Target: carrier domain-containing protein from Candidatus Woesebacteria: MSIKGMLDNKNNAKIVLELLASHLGVEPDDVSEDDSLTTDLHMRVTDISDFLGSLEEKGIDVDEIDLAEIETVGELIEALGENL

Starting nanobody (VHH), with residues counted sequentially from the first: QVQLVESGGGSVQAGGSLRLSCAASGRTDSIKIVAWFRQAPGKERENVAVIFMRDGATYYAESVKGRFTISRDNAKNTVYLQMNSLKPEDTAVYYCAARALVTTPSGEEVFKNYWGQGTQVTVSS

Here is the predicted structure of the unmutated complex.
């Protein structure tokens, strides 16, 4: 069994929430896993792509993220956790 | 291309402190993330602490928050784990891990994970 990611699944949600909140300029408590990226957080596709680019720059693997399959923060966290 | 060597493990009484060091060598400029993991006998390896090298942001497992501190000294290419208020349940082999962005001979950039060999920490009551 190979270890794909460096980050613990328990930490993944917290880390992604904090990074997303920082990207949006809000506090982590202002972002919920149930939030829609587009309708609740008002992110355009380019804003979501910019966020993923910032994660990749920090060393988080984003290559297999399919934005067409992701609507909520929770879905994004789950997808990133598989590649973290 | 990156080598990691942990040190600083040992035996200590409950309530005591230890500082672990993770010395990096090789292409250390390519390292993006450094993390400490631990594995106790019969348990799965778990992440303890993470530091992002770009901005120094840190994250901790809930079980160690407030007691452990991850930090770095870039001049020495070393990452530390200061462990305070140690408990018997902290007994484990501690591993340093680094995630680096490396360039293949063909010019492609890929992420690679590197691991140290581990250092034993034993906390007795």

All structures here are computed models, and the effect of each replacement was inferred from how a structure prediction model scored the interface, not measured in a laboratory.

## Variant 1: R54F

R54F, in the second binding loop (CDR2), was predicted to be neutral, and the parent sequence stayed as it was. In the parent, the binder's Arg54 lay against the target's Glu57 and formed a salt bridge with it. Phe54 gave that up for a slight touch on the target's Lys58, and the binder's Ile33 also lost its contact with the target's Met6. Since the ranking held, the charge pair with Glu57 probably added little to the modelled interface.

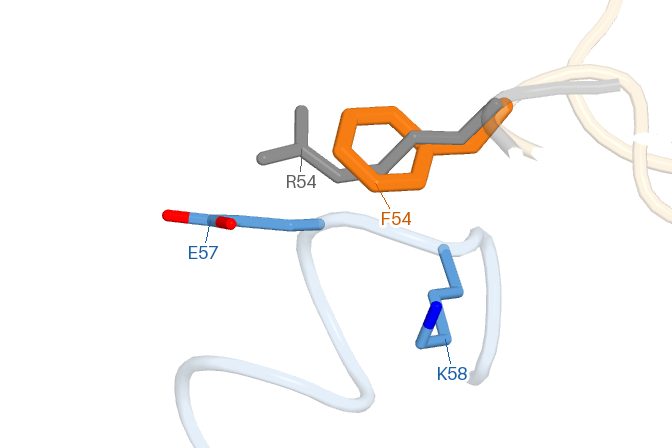
Close-up of R54F, with the old side chain in gray, the new one in orange and the target's Glu57 and Lys58 in blue. The close-ups each come from a single predicted structure, whose polar contacts are dashed; the text goes by what most predictions agree on, which may be fewer bonds.

## Variant 2: K32E

K32E, in the first binding loop (CDR1), ranked lower than the parent sequence and was not kept. Lys32 of the binder had rested on the target's Gly59. With Glu32 the model no longer settled on a reliable arrangement, so no replacement contacts can be described. The likely reason is charge: the target carries Glu56, Glu57 and Asp61 around this glycine, and a negative side chain suits such surroundings less well than a positive one.

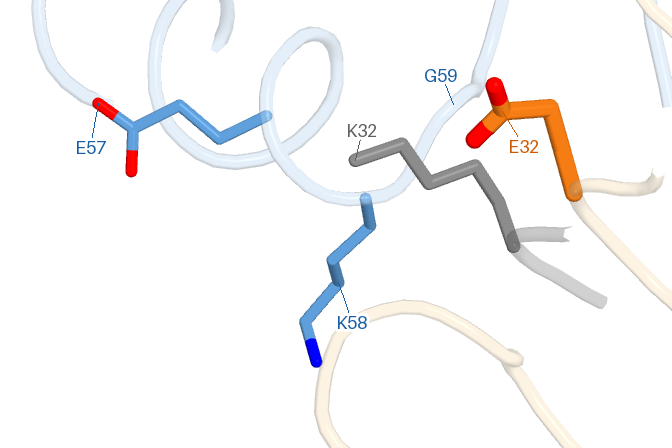
Close-up of K32E beside the target's Glu57, Lys58 and Gly59.

## Variant 3: D55H + R99Y

This variant paired D55H in CDR2 with R99Y in the third binding loop (CDR3), and together they were predicted to be deleterious. The parent sequence was retained. Asp55 had formed a salt bridge with the target's Lys58. Arg99 had touched Met6, paired with Asp61 and used its side chain to hydrogen-bond to the backbone of Gly59, all on the target. The variant's own pose was too uncertain to read. Tyrosine has no positive charge to offer Asp61, which may have contributed, but the pair does not show how much each replacement mattered.

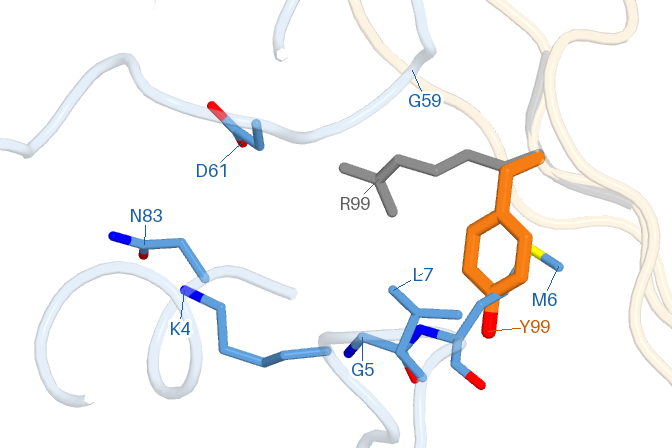
Close-up of R99Y, laid onto the earlier design's pose, with the target's Lys4, Gly5, Met6, Leu7, Gly59, Asp61 and Asn83.

## Variant 4: V34S + Y59L

V34S in CDR1 was combined with Y59L in CDR2, and the modelled interaction got weaker, so neither was carried forward. Val34 had made only marginal contact with the target's Met6, while Tyr59 had lain across Ile15 and Glu18 on a target helix. No dependable pose emerged for the variant. Leucine is hydrophobic but lacks tyrosine's aromatic ring and hydroxyl, and serine is more polar than valine. Either change could have hurt, and this variant cannot separate them.

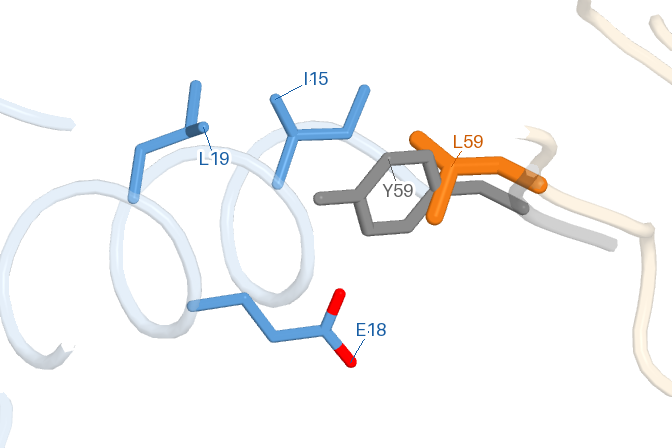
Close-up of Y59L beside the target's Ile15, Glu18 and Leu19.

## Variant 5: F111K

F111K, in CDR3, was inferior by the score, and the parent sequence kept its phenylalanine. Phe111 had covered a patch of the target made of Glu56, Gly59, Ile60 and Asp61. The model was unsure where the binder sat once lysine was in place. Lysine could in principle attract the acidic residues here, yet the ranking fell, which suggests that the hydrophobic character of the original side chain mattered more.

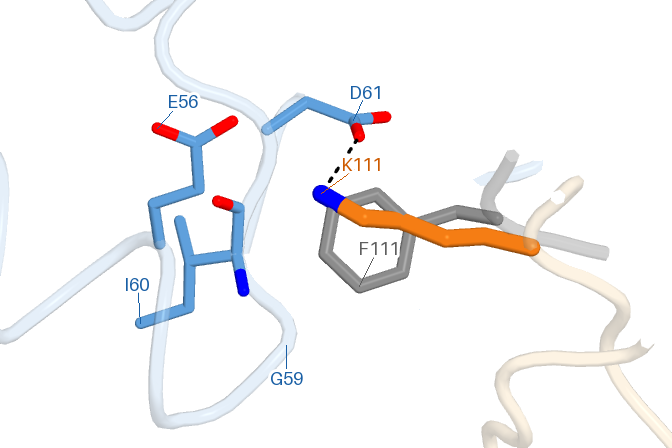
Close-up of F111K with the target's Glu56, Gly59, Ile60 and Asp61.

## Variant 6: F111S

At the same CDR3 position, F111S also ranked lower, and it was dropped. The parent contacts at stake were again those of Phe111 with the target's Glu56, Gly59, Ile60 and Asp61. As with lysine, the predicted placement was not trustworthy enough to name new ones. Serine is small and polar, so it probably could not replace the hydrophobic surface that phenylalanine had supplied.

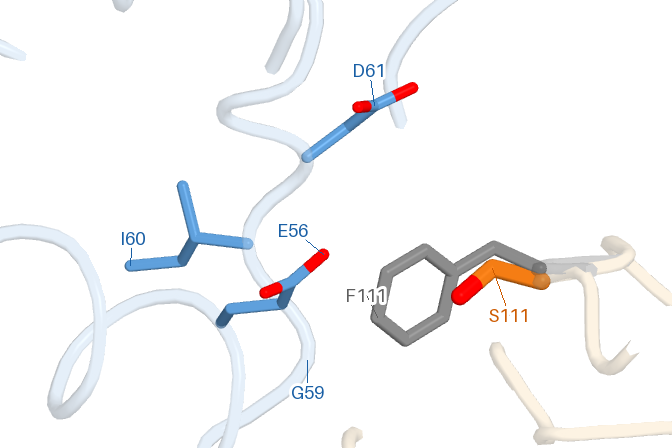
Close-up of F111S, laid onto the earlier design's pose, with the target's Glu56, Gly59, Ile60 and Asp61.

## Variant 7: Y59G

Y59G, in CDR2, was predicted to be harmful, leaving the parent sequence unchanged. It removed the whole side chain that had rested on the target's Ile15 and Glu18. The resulting pose was poorly determined. Glycine has nothing to fill the space left by the large aromatic ring, which is a plausible reason for the lower ranking. The result shows that losing the side chain was costly in the model, though it does not isolate the earlier Y59L.

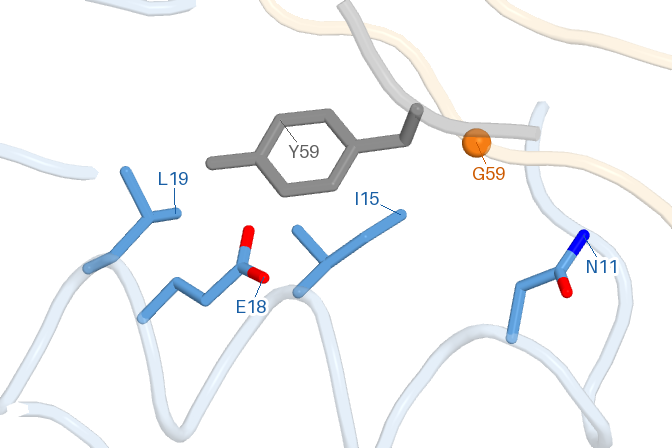
Close-up of Y59G beside the target's Asn11, Ile15, Glu18 and Leu19.

## Variant 8: R99Y

R99Y, now made alone in CDR3, ranked below the parent sequence and was not adopted. Arg99 had contacted the target's Met6, formed a salt bridge with Asp61 and hydrogen-bonded through its side chain to the backbone of Gly59. The model offered no clear placement with Tyr99. Loss of the positive charge is the simplest explanation. This replacement was therefore enough by itself to lower the ranking, while the effect of D55H in the earlier pair remains unknown.

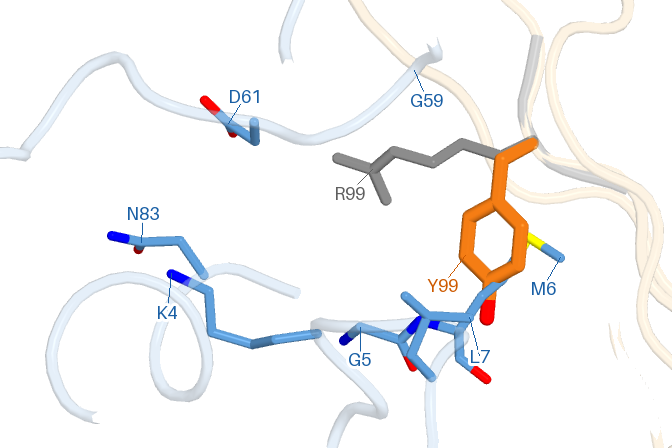
Close-up of R99Y, laid onto the earlier design's pose, with the target's Lys4, Gly5, Met6, Leu7, Gly59, Asp61 and Asn83.

## Variant 9: R99T

R99T, at the same CDR3 position, was predicted to be deleterious as well, so Arg99 stayed. The same links to the target's Met6, Gly59 and Asp61 were at risk, and once more the interface was not predicted clearly enough to list what replaced them. Threonine can hydrogen-bond, but it is short and uncharged. Like tyrosine, it cannot form a salt bridge with Asp61, which fits the lower ranking.

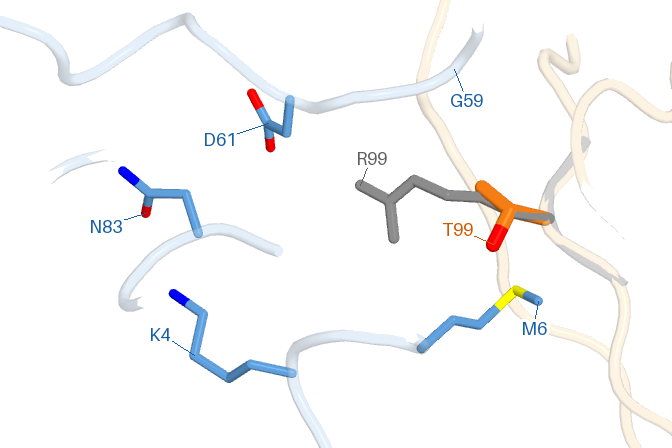
Close-up of R99T, laid onto the earlier design's pose, with the target's Lys4, Met6, Gly59, Asp61 and Asn83.

## Variant 10: I33L

With I33L, in CDR1, the modelled interaction got weaker, and the parent sequence was kept. Ile33 had sat against the target's Met6 and Gly59. No firm pose was available for Leu33. Isoleucine and leucine are equally large and both hydrophobic, so polarity cannot account for the drop. Their different branching may matter in this spot, but the contacts do not establish that.

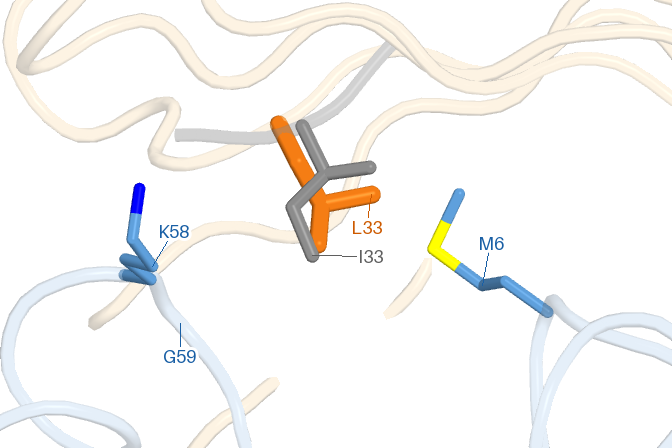
Close-up of I33L beside the target's Met6, Lys58 and Gly59.

## Variant 11: F52Y

F52Y, in CDR2, was inferior by the score and was not carried forward. Phe52 had nestled against the target's Ile15, Lys58 and Ile60. The prediction for Tyr52 was too uncertain to show which of these contacts survived. The two side chains differ only by a hydroxyl group, so a likely cause is that added polar group in a setting that includes two isoleucines.

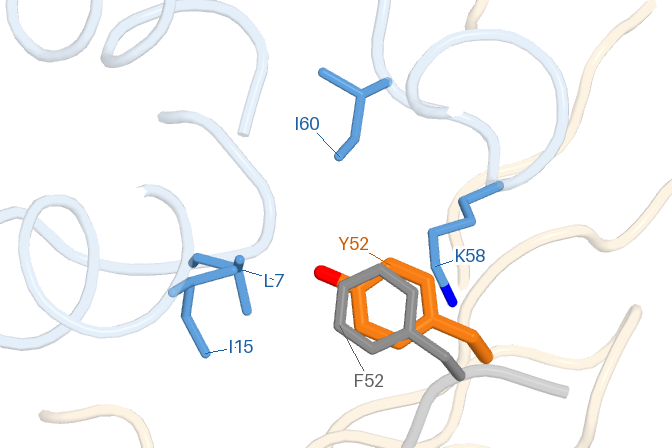
Close-up of F52Y with the target's Leu7, Ile15, Lys58 and Ile60.

## Variant 12: R54V + N113E

R54V in CDR2 was joined with N113E in CDR3, and the pair ranked higher than the parent sequence. Both replacements were carried forward. Position 54 exchanged its contact and salt bridge with the target's Glu57 for contact with Lys58. Position 113 moved from the target's Met6 to Ile3. R54F had already shown that the link to Glu57 could be lost without a penalty. Beyond that, the contacts do not explain the gain, and neither replacement can be credited on its own.

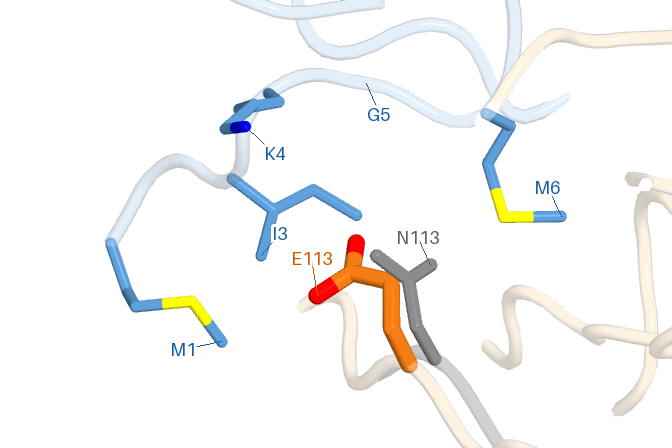
Close-up of N113E beside the target's Met1, Ile3, Lys4, Gly5 and Met6.

## Variant 13: F111L

F111L, in CDR3, made no real difference to the ranking, so the parent sequence kept Phe111. Leu111 still touched the target's Gly59 and Asp61 but no longer reached Ile60. Elsewhere, the binder's Glu113 gained contact with the target's Gly5, while Ile33 lost Met6. Leucine, unlike lysine or serine, is hydrophobic, which may be why this position tolerated it.

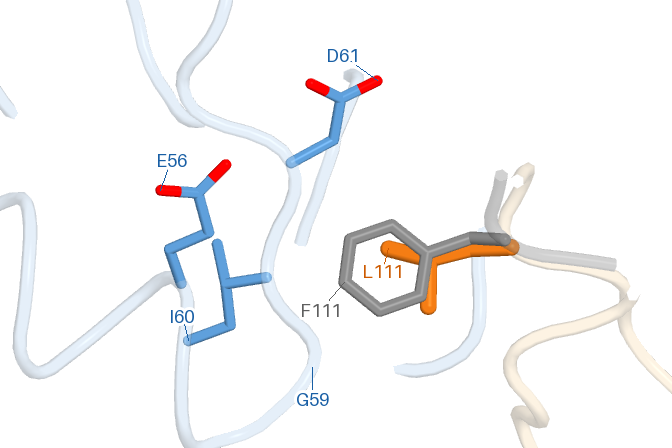
Close-up of F111L with the target's Glu56, Gly59, Ile60 and Asp61.

## Variant 14: A57F

A57F, in CDR2, was predicted to be beneficial and became part of the parent sequence. Ala57 had done little more than graze the target's Lys58. Phe57 lay against Glu18 and Leu19 on the target helix, and the binder's Tyr59 gained contact with Lys14. The binder's Lys65 was no longer close to the like-charged Lys14, although Val50 lost its contact with the target's Leu7. The larger hydrophobic side chain probably helped by covering more of the helix.

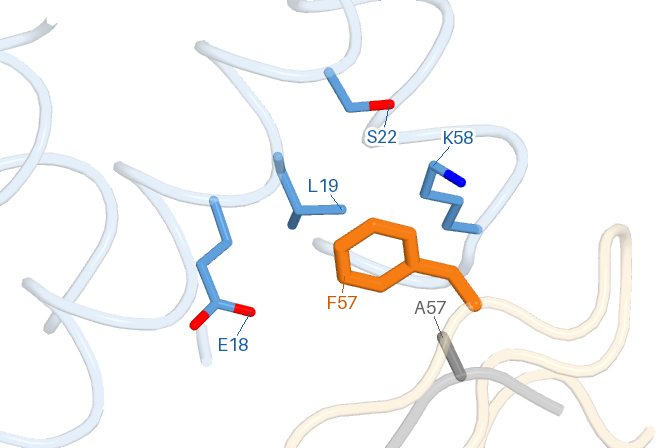
Close-up of A57F beside the target's Glu18, Leu19, Ser22 and Lys58.

## Variant 15: I33T + E113F

I33T in CDR1 and E113F in CDR3 were made together, and the variant ranked far lower. The parent sequence kept both original residues. Ile33 had covered the target's Met6 and Gly59, whereas Thr33 only brushed Lys58. Phe113 rested on Lys4 instead of Ile3, and the binder's Phe52 picked up a contact with Ile15. The smaller, more polar threonine may have weakened the hydrophobic contact around Met6, but the share of each replacement is unresolved.

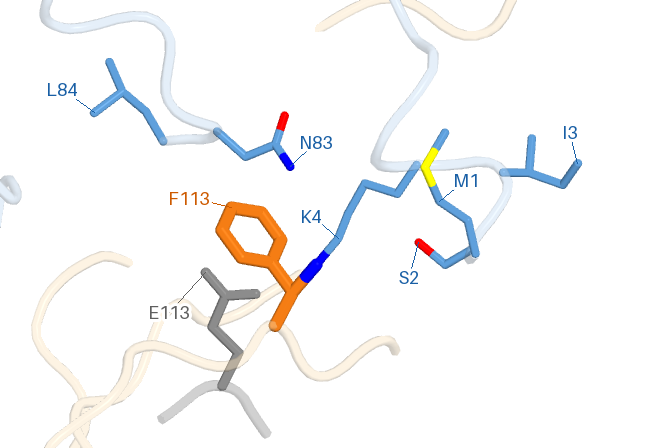
Close-up of E113F beside the target's Met1, Ser2, Ile3, Lys4, Asn83 and Leu84.

## Variant 16: D55W

D55W, in CDR2, was predicted to be strongly harmful, and Asp55 was retained. Its salt bridge with the target's Lys58 disappeared. Trp55 instead covered Ile15, Leu19 and Lys58, and other binder residues gained contacts: Lys32 with Glu57, and both Asn47 and Val50 with Met6. In exchange, Phe52 and Val54 lost Lys58, and Phe57 lost Leu19. More contact did not mean a better ranking. The bulky tryptophan probably displaced neighbors while removing a useful negative charge.

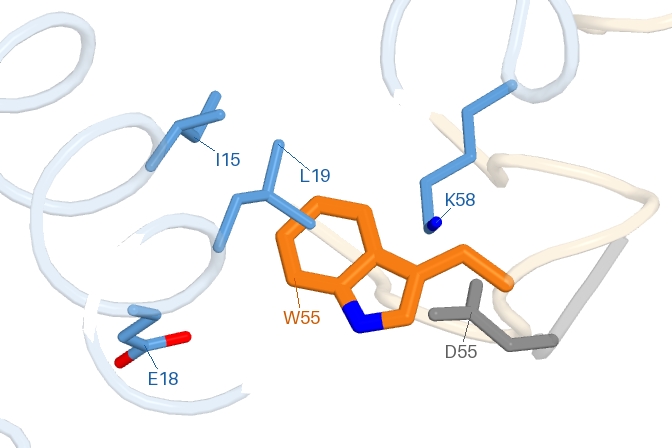
Close-up of D55W, with the old binder laid onto the new pose, beside the target's Ile15, Glu18, Leu19 and Lys58.

## Variant 17: R99Y + E113H

R99Y and E113H, both in CDR3, together ranked far below the parent sequence, and neither was kept. In this parent, the side chain of Arg99 hydrogen-bonded to the backbone of the target's Gly59 and Asn83, and Glu113 touched Ile3. The variant gave no pose firm enough to interpret. Tyrosine's lack of positive charge again fits the result, as R99Y alone had lowered the ranking of the starting design. What E113H contributed cannot be told.

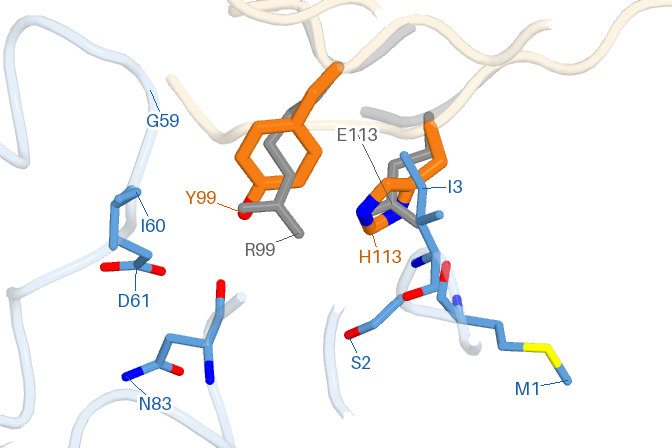
Close-up of R99Y and E113H, laid onto the earlier design's pose, with the target's Met1, Ser2, Ile3, Gly59, Ile60, Asp61 and Asn83.

## Variant 18: F111L

F111L, made again in CDR3 but now alongside Phe57, was superior by the score and was carried forward. Leu111 kept the contacts with the target's Gly59 and Asp61 and gave up Ile60, just as before A57F was present. This time the binder's Val50 also regained the target's Leu7. The smaller hydrophobic side chain may fit better in the new setting, but the contacts do not fully explain why a neutral replacement became a helpful one.

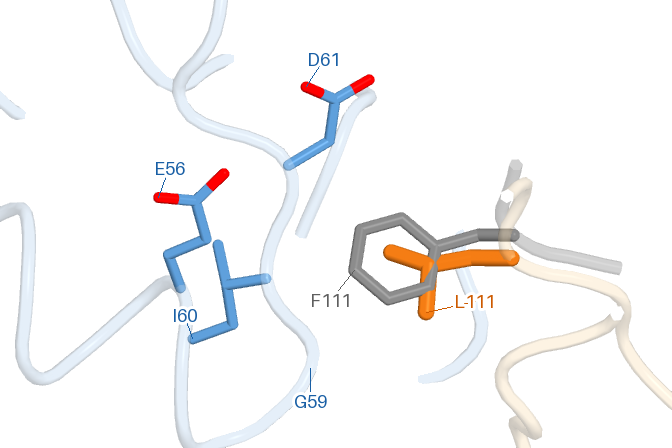
Close-up of F111L with the target's Glu56, Gly59, Ile60 and Asp61.

## The best design and what this target favors

This last variant was the best overall and ranked far above the starting design. It combines R54V, N113E, A57F and F111L.

Best sequence: QVQLVESGGGSVQAGGSLRLSCAASGRTDSIKIVAWFRQAPGKERENVAVIFMVDGFTYYAESVKGRFTISRDNAKNTVYLQMNSLKPEDTAVYYCAARALVTTPSGEEVLKEYWGQGTQVTVSS

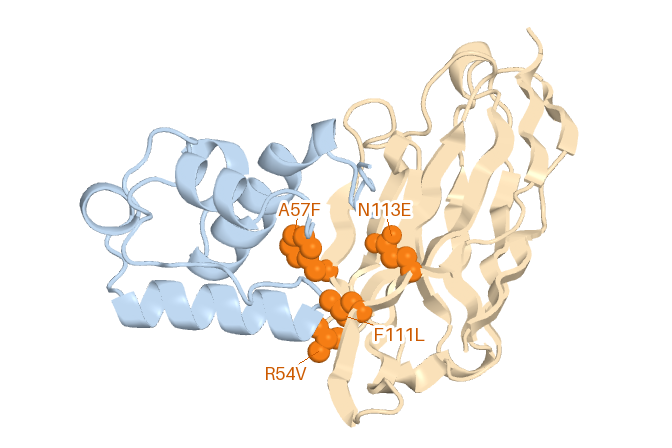
The whole final complex, with the target in pale blue, the binder in pale orange and the side chains that differ from the start as orange spheres.

The predictions favor a hydrophobic core with a few well-placed charges. Around the target's Met6, Gly59 and Ile60, they favor isoleucine at position 33 and phenylalanine at 52; even the close relatives leucine and tyrosine ranked lower there. Position 111 also calls for a hydrophobic side chain. Leucine matched or beat phenylalanine, depending on the rest of the sequence, while lysine and serine ranked lower.

Along the target helix containing Lys14, Ile15, Glu18 and Leu19, large aromatic residues are favored: phenylalanine at 57 and tyrosine at 59. Glycine at 59 is best avoided. Leucine there was tried only together with V34S, so its own effect is uncertain.

Among the charged positions, arginine at 99 is strongly supported, since neither tyrosine nor threonine replaced it well. In the final model its side chain hydrogen-bonds to the backbone of the target's Gly59 and Leu84. Aspartate at 55 pairs with Lys58, and tryptophan there was heavily penalized; histidine was never tested alone. Lysine is preferred to glutamate at 32, near the target's acidic residues.

Position 54 looks tolerant, as it did not need its original arginine. Glutamate at 113 touches Met6 and hydrogen-bonds to its backbone in the final model, but every replacement at 113 was made alongside another, so its value remains likely rather than shown.